User: The target is a CheW-like domain-containing protein from a BD1-7 clade bacterium, possibly just one domain of it.

Target sequence: MTQHLQQFLHVQCQQFDLLVPVSQIHEVVGSAAAGTQADQHTLRWRDETLPVMNLTAQLTGQADQQVGDYLILSGAEGNHNVAVGVSQVVNIESLAEDAFSEIPQLDFPFNDYFDKAYVHPQRQQCIYRLKDMTLLAEVGEPT

The starting design is an 88-residue minibinder: MTYRERFNRLAEKLAEHLVKVIMADDIEKHKNSFEILKFIITNLGQEAYDKVYKGAKEYVDKYGSERAKENFKLLFSIIRKALDEKNQ

Predicted structure:
């Protein structure tokens, strides 16, 4: 039986390498392409005004982190969209579910934002899979 | 809780998990857990390493058998090598 592969967008937030299922991403918008449509709080996208969540700032505790790319995802409970800011997009990975390992119970940020880890066999690298954003209560609704 | 407080708590939890591996009768049974802990520590960098090292050493010095002290030396040498390679 062919193993089922799922595609993930590999993104970076400073020291954190993350995987986001491509199926959860409505669009990726580069910060240069966003231009004046984006500020630190909102992004204008497809006739919507989306709240911005600067994920790099959340993970590093440094509020002035620059956003390289916005991932357009569904927000809390799926009622709205949110623009999740990351430092950059790296590539796409195709991985089966059994490629992932459990993360020990460590709380922030490893169990709060991530659900599994992928240990890259050749790169001595651990890449964390981002939880579905609909499950994160801290992402507010647009006003 | 501040980011600094969360980072310190994370280092304490990492040390607690690593001590369980160090204190185990057969550390080979914990190889997968050790690998994940190693990558998390090295991914977080030198400050995390220093805090985890200090916390684990204090516990092992106070409560550890001679075997646990040997395991401490072995496992931290592996983590240190991984950290040094990442910093290249």
């Amino acid at each position: 039986m062919t193993q089922h592969l799922q595609q993930f967008l590999h993104v970076q937030c400073q020291q954190f390498d993350l995987l986001v299922p491509v199926s959860q991403i409505h669009e990726v918008v580069g910060s240069a392409a966003a231009g004046t449509q984006a500020d630190q709080h909102t992004l204008r996208w497809r006739d919507e005004t989306l709240p911005v969540m600067n994920l790099t700032a959340q993970l590093t505790g440094q509020a002035d982190q620059q956003v390289g790319d916005y991932l357009i995802l569904s927000g809390a409970e799926g009622n709205h969209n949110v623009a999740v800011g990351v430092s950059q997009v790296v590539n796409i990975e195709s991985l089966a579910e059994d490629a992932f390992s459990e993360i020990p119970q460590l709380d922030f940020p490893f169990n709060d934002y991530f659900d599994k880890a992928y240990v890259h066999p050749q790169r001595q690298q651990c890449i964390y899979r981002l939880k579905d954003m609909t499950l994160l209560a801290e992402v507010g609704e647009p006003t | 809780m501040t980011y600094r407080e969360r980072f310190n708590r994370l280092a304490e939890k990492l040390a607690e998990h690593l001590v369980k591996v160090i204190m185990a009768d057969d550390i080979e049974k914990h190889k997968n857990s050790f690998e994940i802990l190693k990558f998390i520590i090295t991914n977080l960098g030198q400050e995390a390493y220093d805090k985890v090292y200090k916390g684990a050493k204090e516990y092992v010095d106070k409560y550890g058998s001679e075997r646990a002290k040997e395991n401490f030396k072995l496992l931290f040498s592996i983590i240190r090598k991984a950290l040094d390679e990442k910093n290249q």

How does it sit on the target?

Advisor: All structures and binding effects here are inferred by computation, not observed. The binder's first helix lays L10, K13, L14 and H17 along the target's P104 to F110 stretch, mostly loop, while Y3 reaches target L59 to G61. From the second helix, I36, F39, I40, N43 and L44 span target P104, L106, F110 and strand residues including F16, V119, C126 and Y128.

User: The first round is Y3L with K13S. Binder Y3 hydrogen-bonds to the target's L59 backbone and touches T60, G61 and F108; binder K13 lies against target L106 and forms a salt bridge with D107. Does the hold change?

Advisor: Yes, the predicted hold is far weaker, with no reliable pose. Leucine lacks the hydroxyl and serine the charge, so either loss could matter.

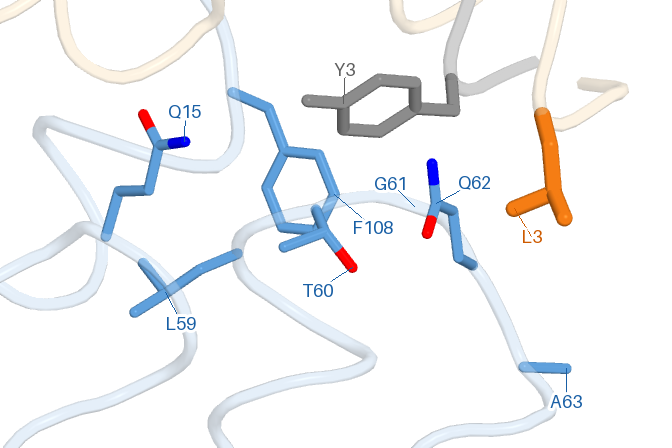
Y3L near target L59, T60, G61 and F108, with the old side chain gray, the new one orange and target residues blue. Throughout, dashed lines are the polar contacts of just the one model drawn; the description keeps to bonds found in a majority of the models.

User: Estimate the effect of Y3H with R6L, where binder R6 rests against target F108.

Advisor: They are predicted to impair binding greatly. No dependable placement emerges. Both side chains get shorter and may fall short of the target.

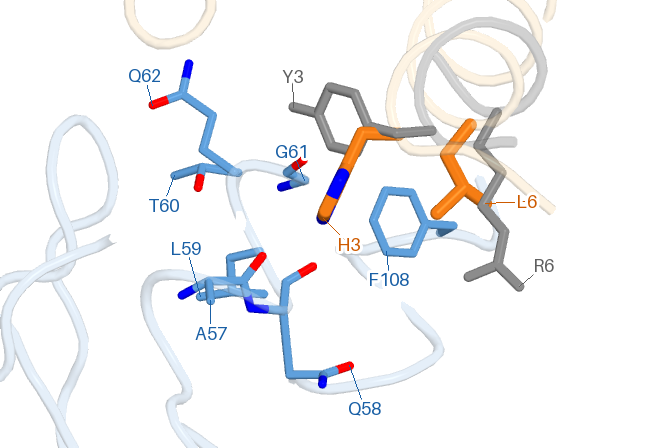
Y3H and R6L, laid onto the earlier design's pose, near target L59, T60 and F108.

User: Does K13S with F39R make the binder less effective? Its F39 contacts target V119, Q124 and C126.

Advisor: Yes, far less, by prediction, and its position is uncertain. Losing the salt bridge or crowding the strands with arginine might be responsible.

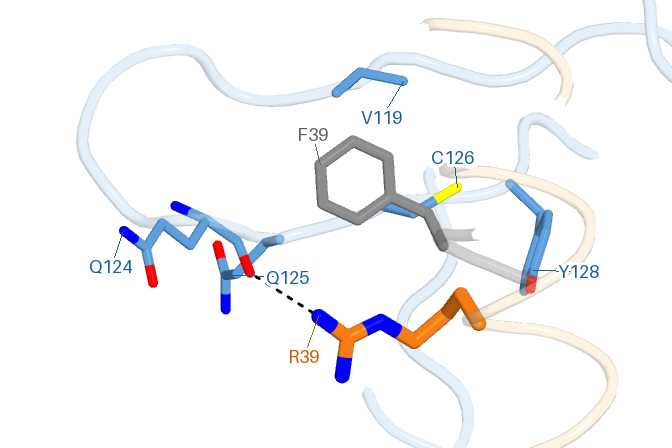
F39R beside target V119, Q124 and C126.

User: Is Y3D with L37Q predicted to bind less well? Binder L37 only grazes target P104.

Advisor: Yes, the predicted binding is much weaker, without a trustworthy pose. Both substitutions give up hydrophobic surface, a possible cause.

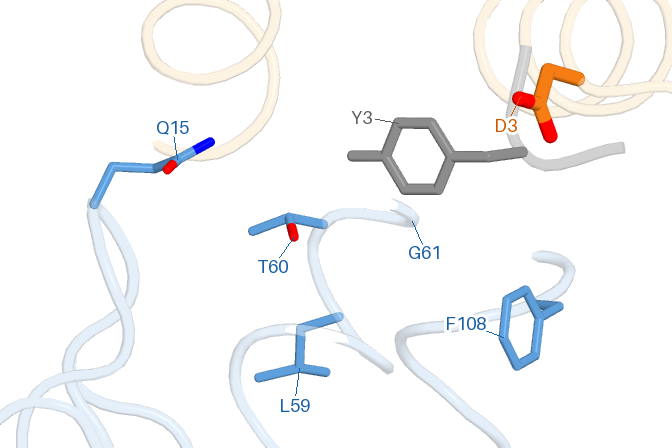
Y3D near target L59, T60 and G61.

User: Binder L14 touches target L106, and binder I36 touches target P104. Do L14M and I36W alter the hold?

Advisor: Yes, the modelled hold drops sharply. The complex is too uncertain to read, though tryptophan may be too bulky here.

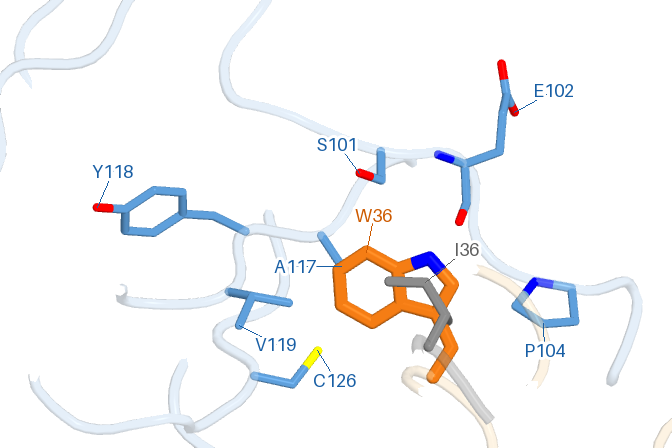
I36W near target P104, A117 and V119.

User: What is your estimate for H17E with D26N? Binder H17 meets target P104 and hydrogen-bonds to the Q105 backbone; binder D26, in a loop, has no lasting contact.

Advisor: A severe impairment is predicted, with no settled pose. Glutamate cannot normally donate a hydrogen bond, which may matter beside that backbone.

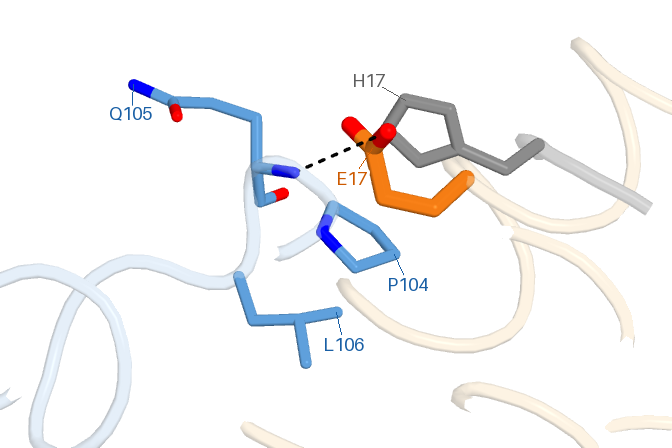
H17E beside target P104, Q105 and L106.

User: Do R6F and L44F reduce effectiveness? Binder R6 adjoins target F108, and binder L44 sits against target F16 and F110.

Advisor: Yes, the variant is predicted to be less effective. With no credible placement, contacts cannot explain why added rings fail to help beside these aromatic residues.

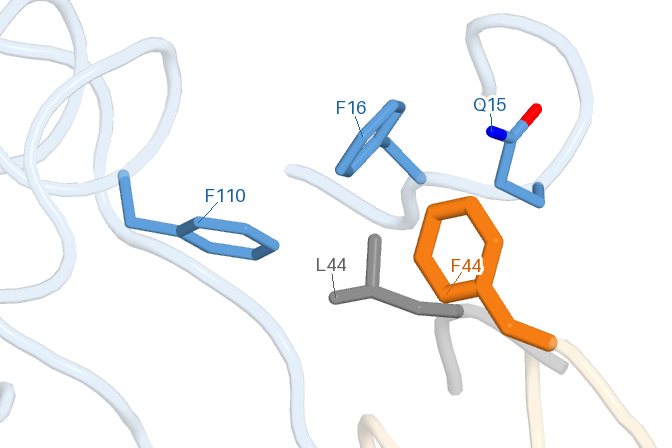
L44F near target F16 and F110.

User: Are L10I and K13N expected to make it bind less well? Binder L10 nestles against target L106 and F110, near K13's salt bridge.

Advisor: Yes, the expected binding is far weaker, and the pose is unreliable. Every K13 replacement so far removes the charge facing target D107, though always alongside another substitution.

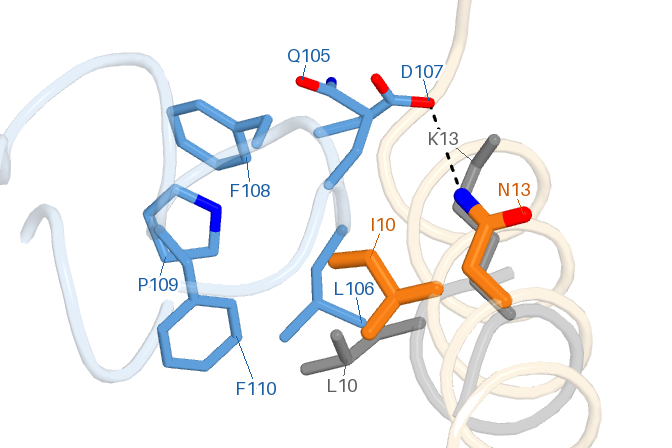
L10I and K13N along target L106, D107 and F110.

User: If we swap in L10F and K38L, is the hold different? Binder K38 just brushes target Q124.

Advisor: Yes, it is computed to be much poorer. No clear pose results, but a rigid ring may fit badly where leucine meets target L106 and F110.

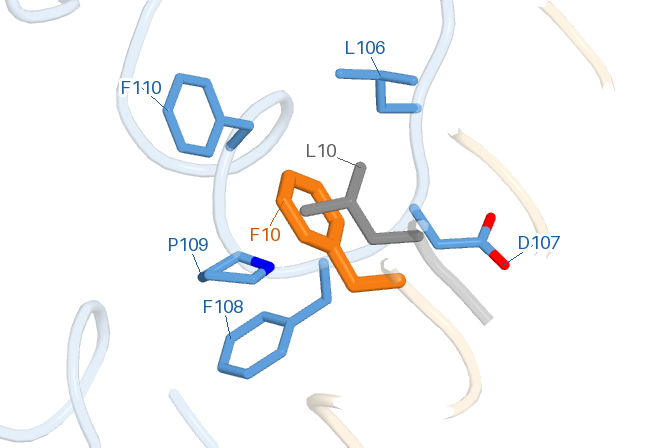
L10F near target L106, F108 and F110.

User: Estimate the effect of N8D with F39D. Binder N8 has no stable contact, while F39 covers target V119, Q124 and C126.

Advisor: They are predicted to improve binding greatly, and this becomes the current lead. Binder D39 keeps target C126 and hydrogen-bonds to Y128, while binder D8 stays uninvolved. Binder N32 and E35 now reach target V119, and binder I36 reaches A117. Binder Y3 loses target F108, and binder N43 loses its bond to Y128.

A small acceptor replacing the ring may let the second helix settle against the strands, although the two substitutions are not separated.

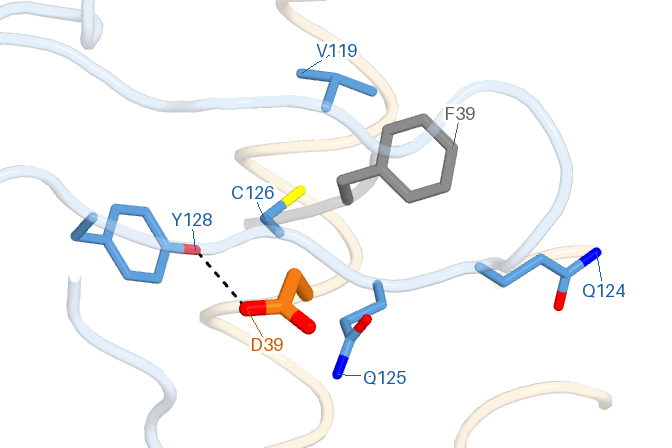
F39D among target V119, C126 and Y128.

User: On that lead, do D39H and A82Q make the binder less effective? Its D39 bonds to target Y128, and its A82 has no steady partner.

Advisor: Yes, far less in the prediction. Binder H39 touches target Q125 and C126 but lacks the Y128 bond, a plausible cause, and binder Q82 stays free. New contacts from binder R9 to target D107 and binder I36 to target C126 do not compensate.

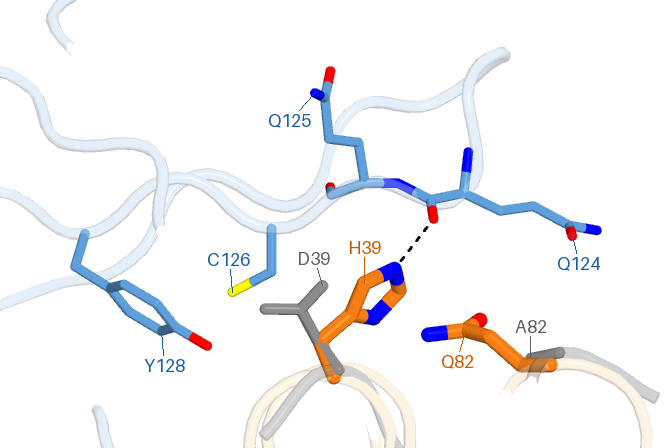
D39H and A82Q, with target Q124, Q125, C126 and Y128.

User: Would Y3D with L10F be expected to bind less well? In the current lead, Y3 touches target T60 and G61 and bonds to the T60 backbone, while L10 touches target F110.

Advisor: Yes, the modelled binding is much weaker. Binder D3 only skims target G61, although binder F10 meets both L106 and F110, and binder L44 gains target F16. Losing tyrosine's reach may outweigh those gains.

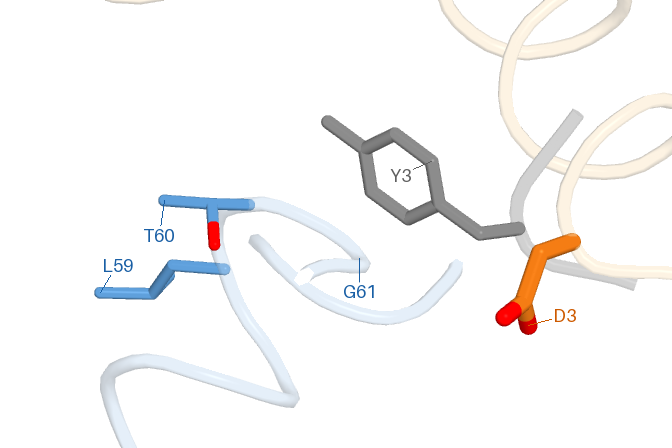
Y3D beside target L59, T60 and G61.

User: Do L37Y and L44Q change the hold? Binder L37 rests on target P104, and binder L44 lightly touches target F16 and L59.

Advisor: Yes, the predicted hold weakens greatly. Binder Y37 keeps target P104 and binder Q44 bonds to the target's L59 backbone, but binder L10 loses target F110. The new bond may not repay disturbing this hydrophobic patch.

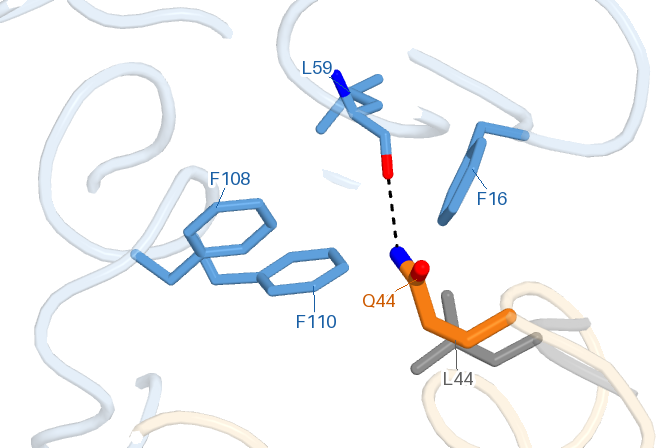
L44Q near target F16, L59 and F110.

User: Estimate what H17Q with K38M does. Binder H17 contacts target P104 and Q105, bonding to the Q105 backbone; binder K38 now has no steady contact.

Advisor: It is expected to improve binding, and becomes the current lead, retaining N8D and F39D. Binder Q17 preserves histidine's contacts and adds target L106, while binder M38 grazes target Q124. Binder R9 gains a salt bridge to target D107, binder N43 bonds to the target's Q15 backbone, and binder L44 settles against target F16. A flexible, neutral amide may suit the loop, though K38M could contribute.

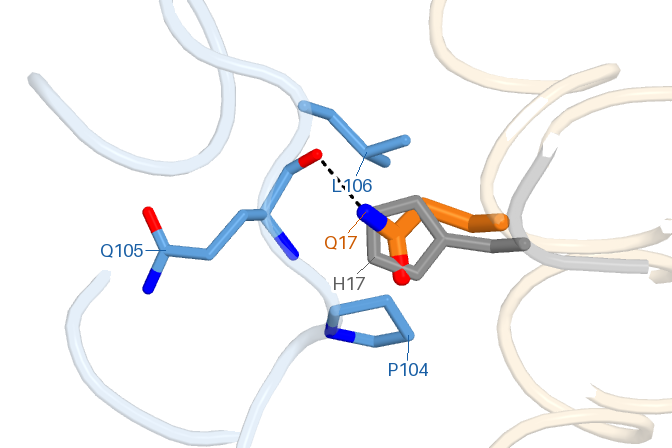
H17Q alongside target P104, Q105 and L106.

User: Do Q17K and N43D render it less effective? Binder Q17 spans target P104 to L106; binder N43 touches target Q15 and F16 and bonds to the Q15 backbone.

Advisor: Yes, it is modelled as far less effective. Binder K17 only contacts target Q105, without the hydrogen bond. Binder D43 keeps both neighbors but bonds to target Q15 through its own backbone. Neutral amides may pair better with the target's backbone than charged groups do.

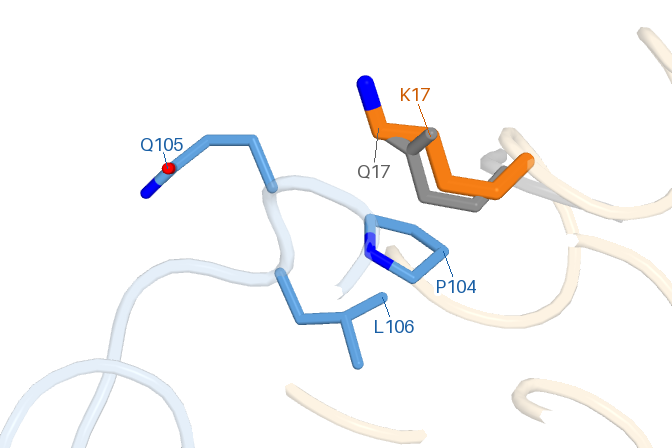
Q17K near target P104, Q105 and L106.

User: Would L37P with L44K be predicted to bind less well than the current lead? Binder L37 now meets target P104 and L106, and binder L44 meets target F16.

Advisor: Yes, the predicted binding is far weaker, with no convincing pose. Proline may distort the helix, and lysine brings charge to a hydrophobic surface.

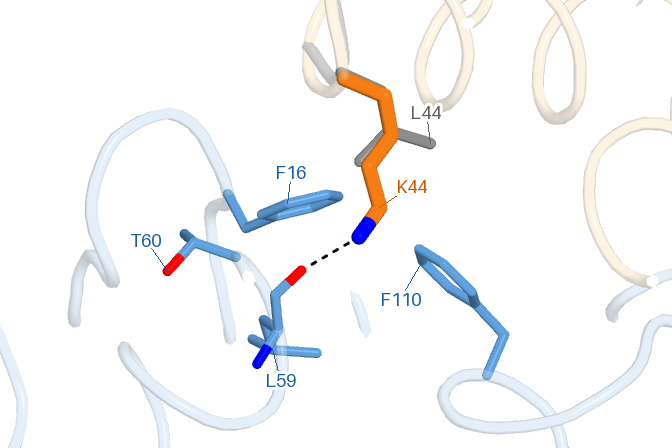
L44K near target F16, L59 and F110.

User: Is the hold different with D39I and E85Q? Binder D39 touches target C126 and bonds to Y128; binder E85 skims target Q124.

Advisor: Yes, the computed hold is far weaker. Binder I39 contacts target Q124 to C126 but cannot bond to Y128, and binder Q85 has no steady partner. Binder I36 gains target C126, but binder Y3 loses target T60 and G61. As with histidine, the missing Y128 bond is a likely factor.

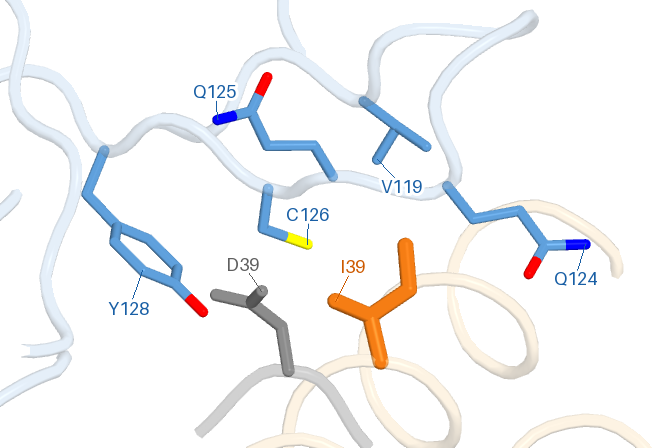
D39I beside target Q124, Q125, C126 and Y128.

User: Estimate the effect of L14F with L37Y. Both binder leucines touch target L106, and L37 also touches P104.

Advisor: They are expected to impair binding greatly. Binder F14 keeps target L106, but binder Y37 keeps only P104. Binder Q17 loses its packing against target P104 and Q105, and binder R9 loses its salt bridge. Gains by binder L10, D39 and N43, with target F108, Y128 and Q15 respectively, do not make up for this. The larger rings may push the loop away.

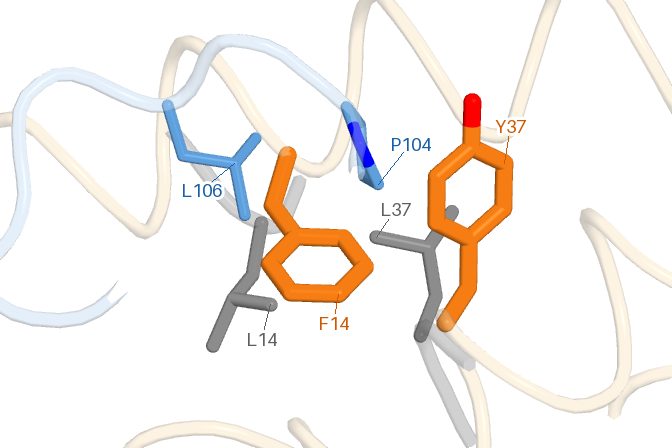
L14F and L37Y around target P104 and L106.

User: Which design is best overall, and what does this target want?

Advisor: The best carries N8D, H17Q, K38M and F39D. It is predicted to bind far better than the start, with a confidently modelled interface.

Final sequence: MTYRERFDRLAEKLAEQLVKVIMADDIEKHKNSFEILMDIITNLGQEAYDKVYKGAKEYVDKYGSERAKENFKLLFSIIRKALDEKNQ

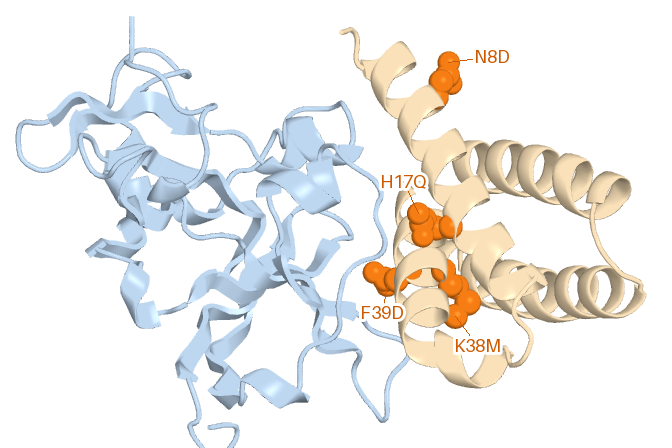
The final complex, with the target pale blue, the binder pale orange and the side chains changed from the start as orange spheres.

Substitutions came in pairs, so single-position preferences are inferences. The predictions favor aliphatic side chains at binder L10, L14, I36, L37, I40 and L44, covering target P104, L106, F110 and F16. They favor positive charge at binder R9 and K13 opposite target D107, binder R6 beside target F108, and binder Y3 reaching target T60 and G61.

For the polar contacts, they favor a short acceptor at binder position 39, where aspartate bonds to target Y128, and neutral amides at binder 17 and 43 for the target's Q105 and Q15 backbones. Binder N32 and E35 add contact with target V119.

They disfavor replacing binder Y3 or K13, putting aromatic rings in place of the aliphatic contacts, charge at binder 17, 43 or 44, proline at 37, and larger or hydrophobic side chains at 39.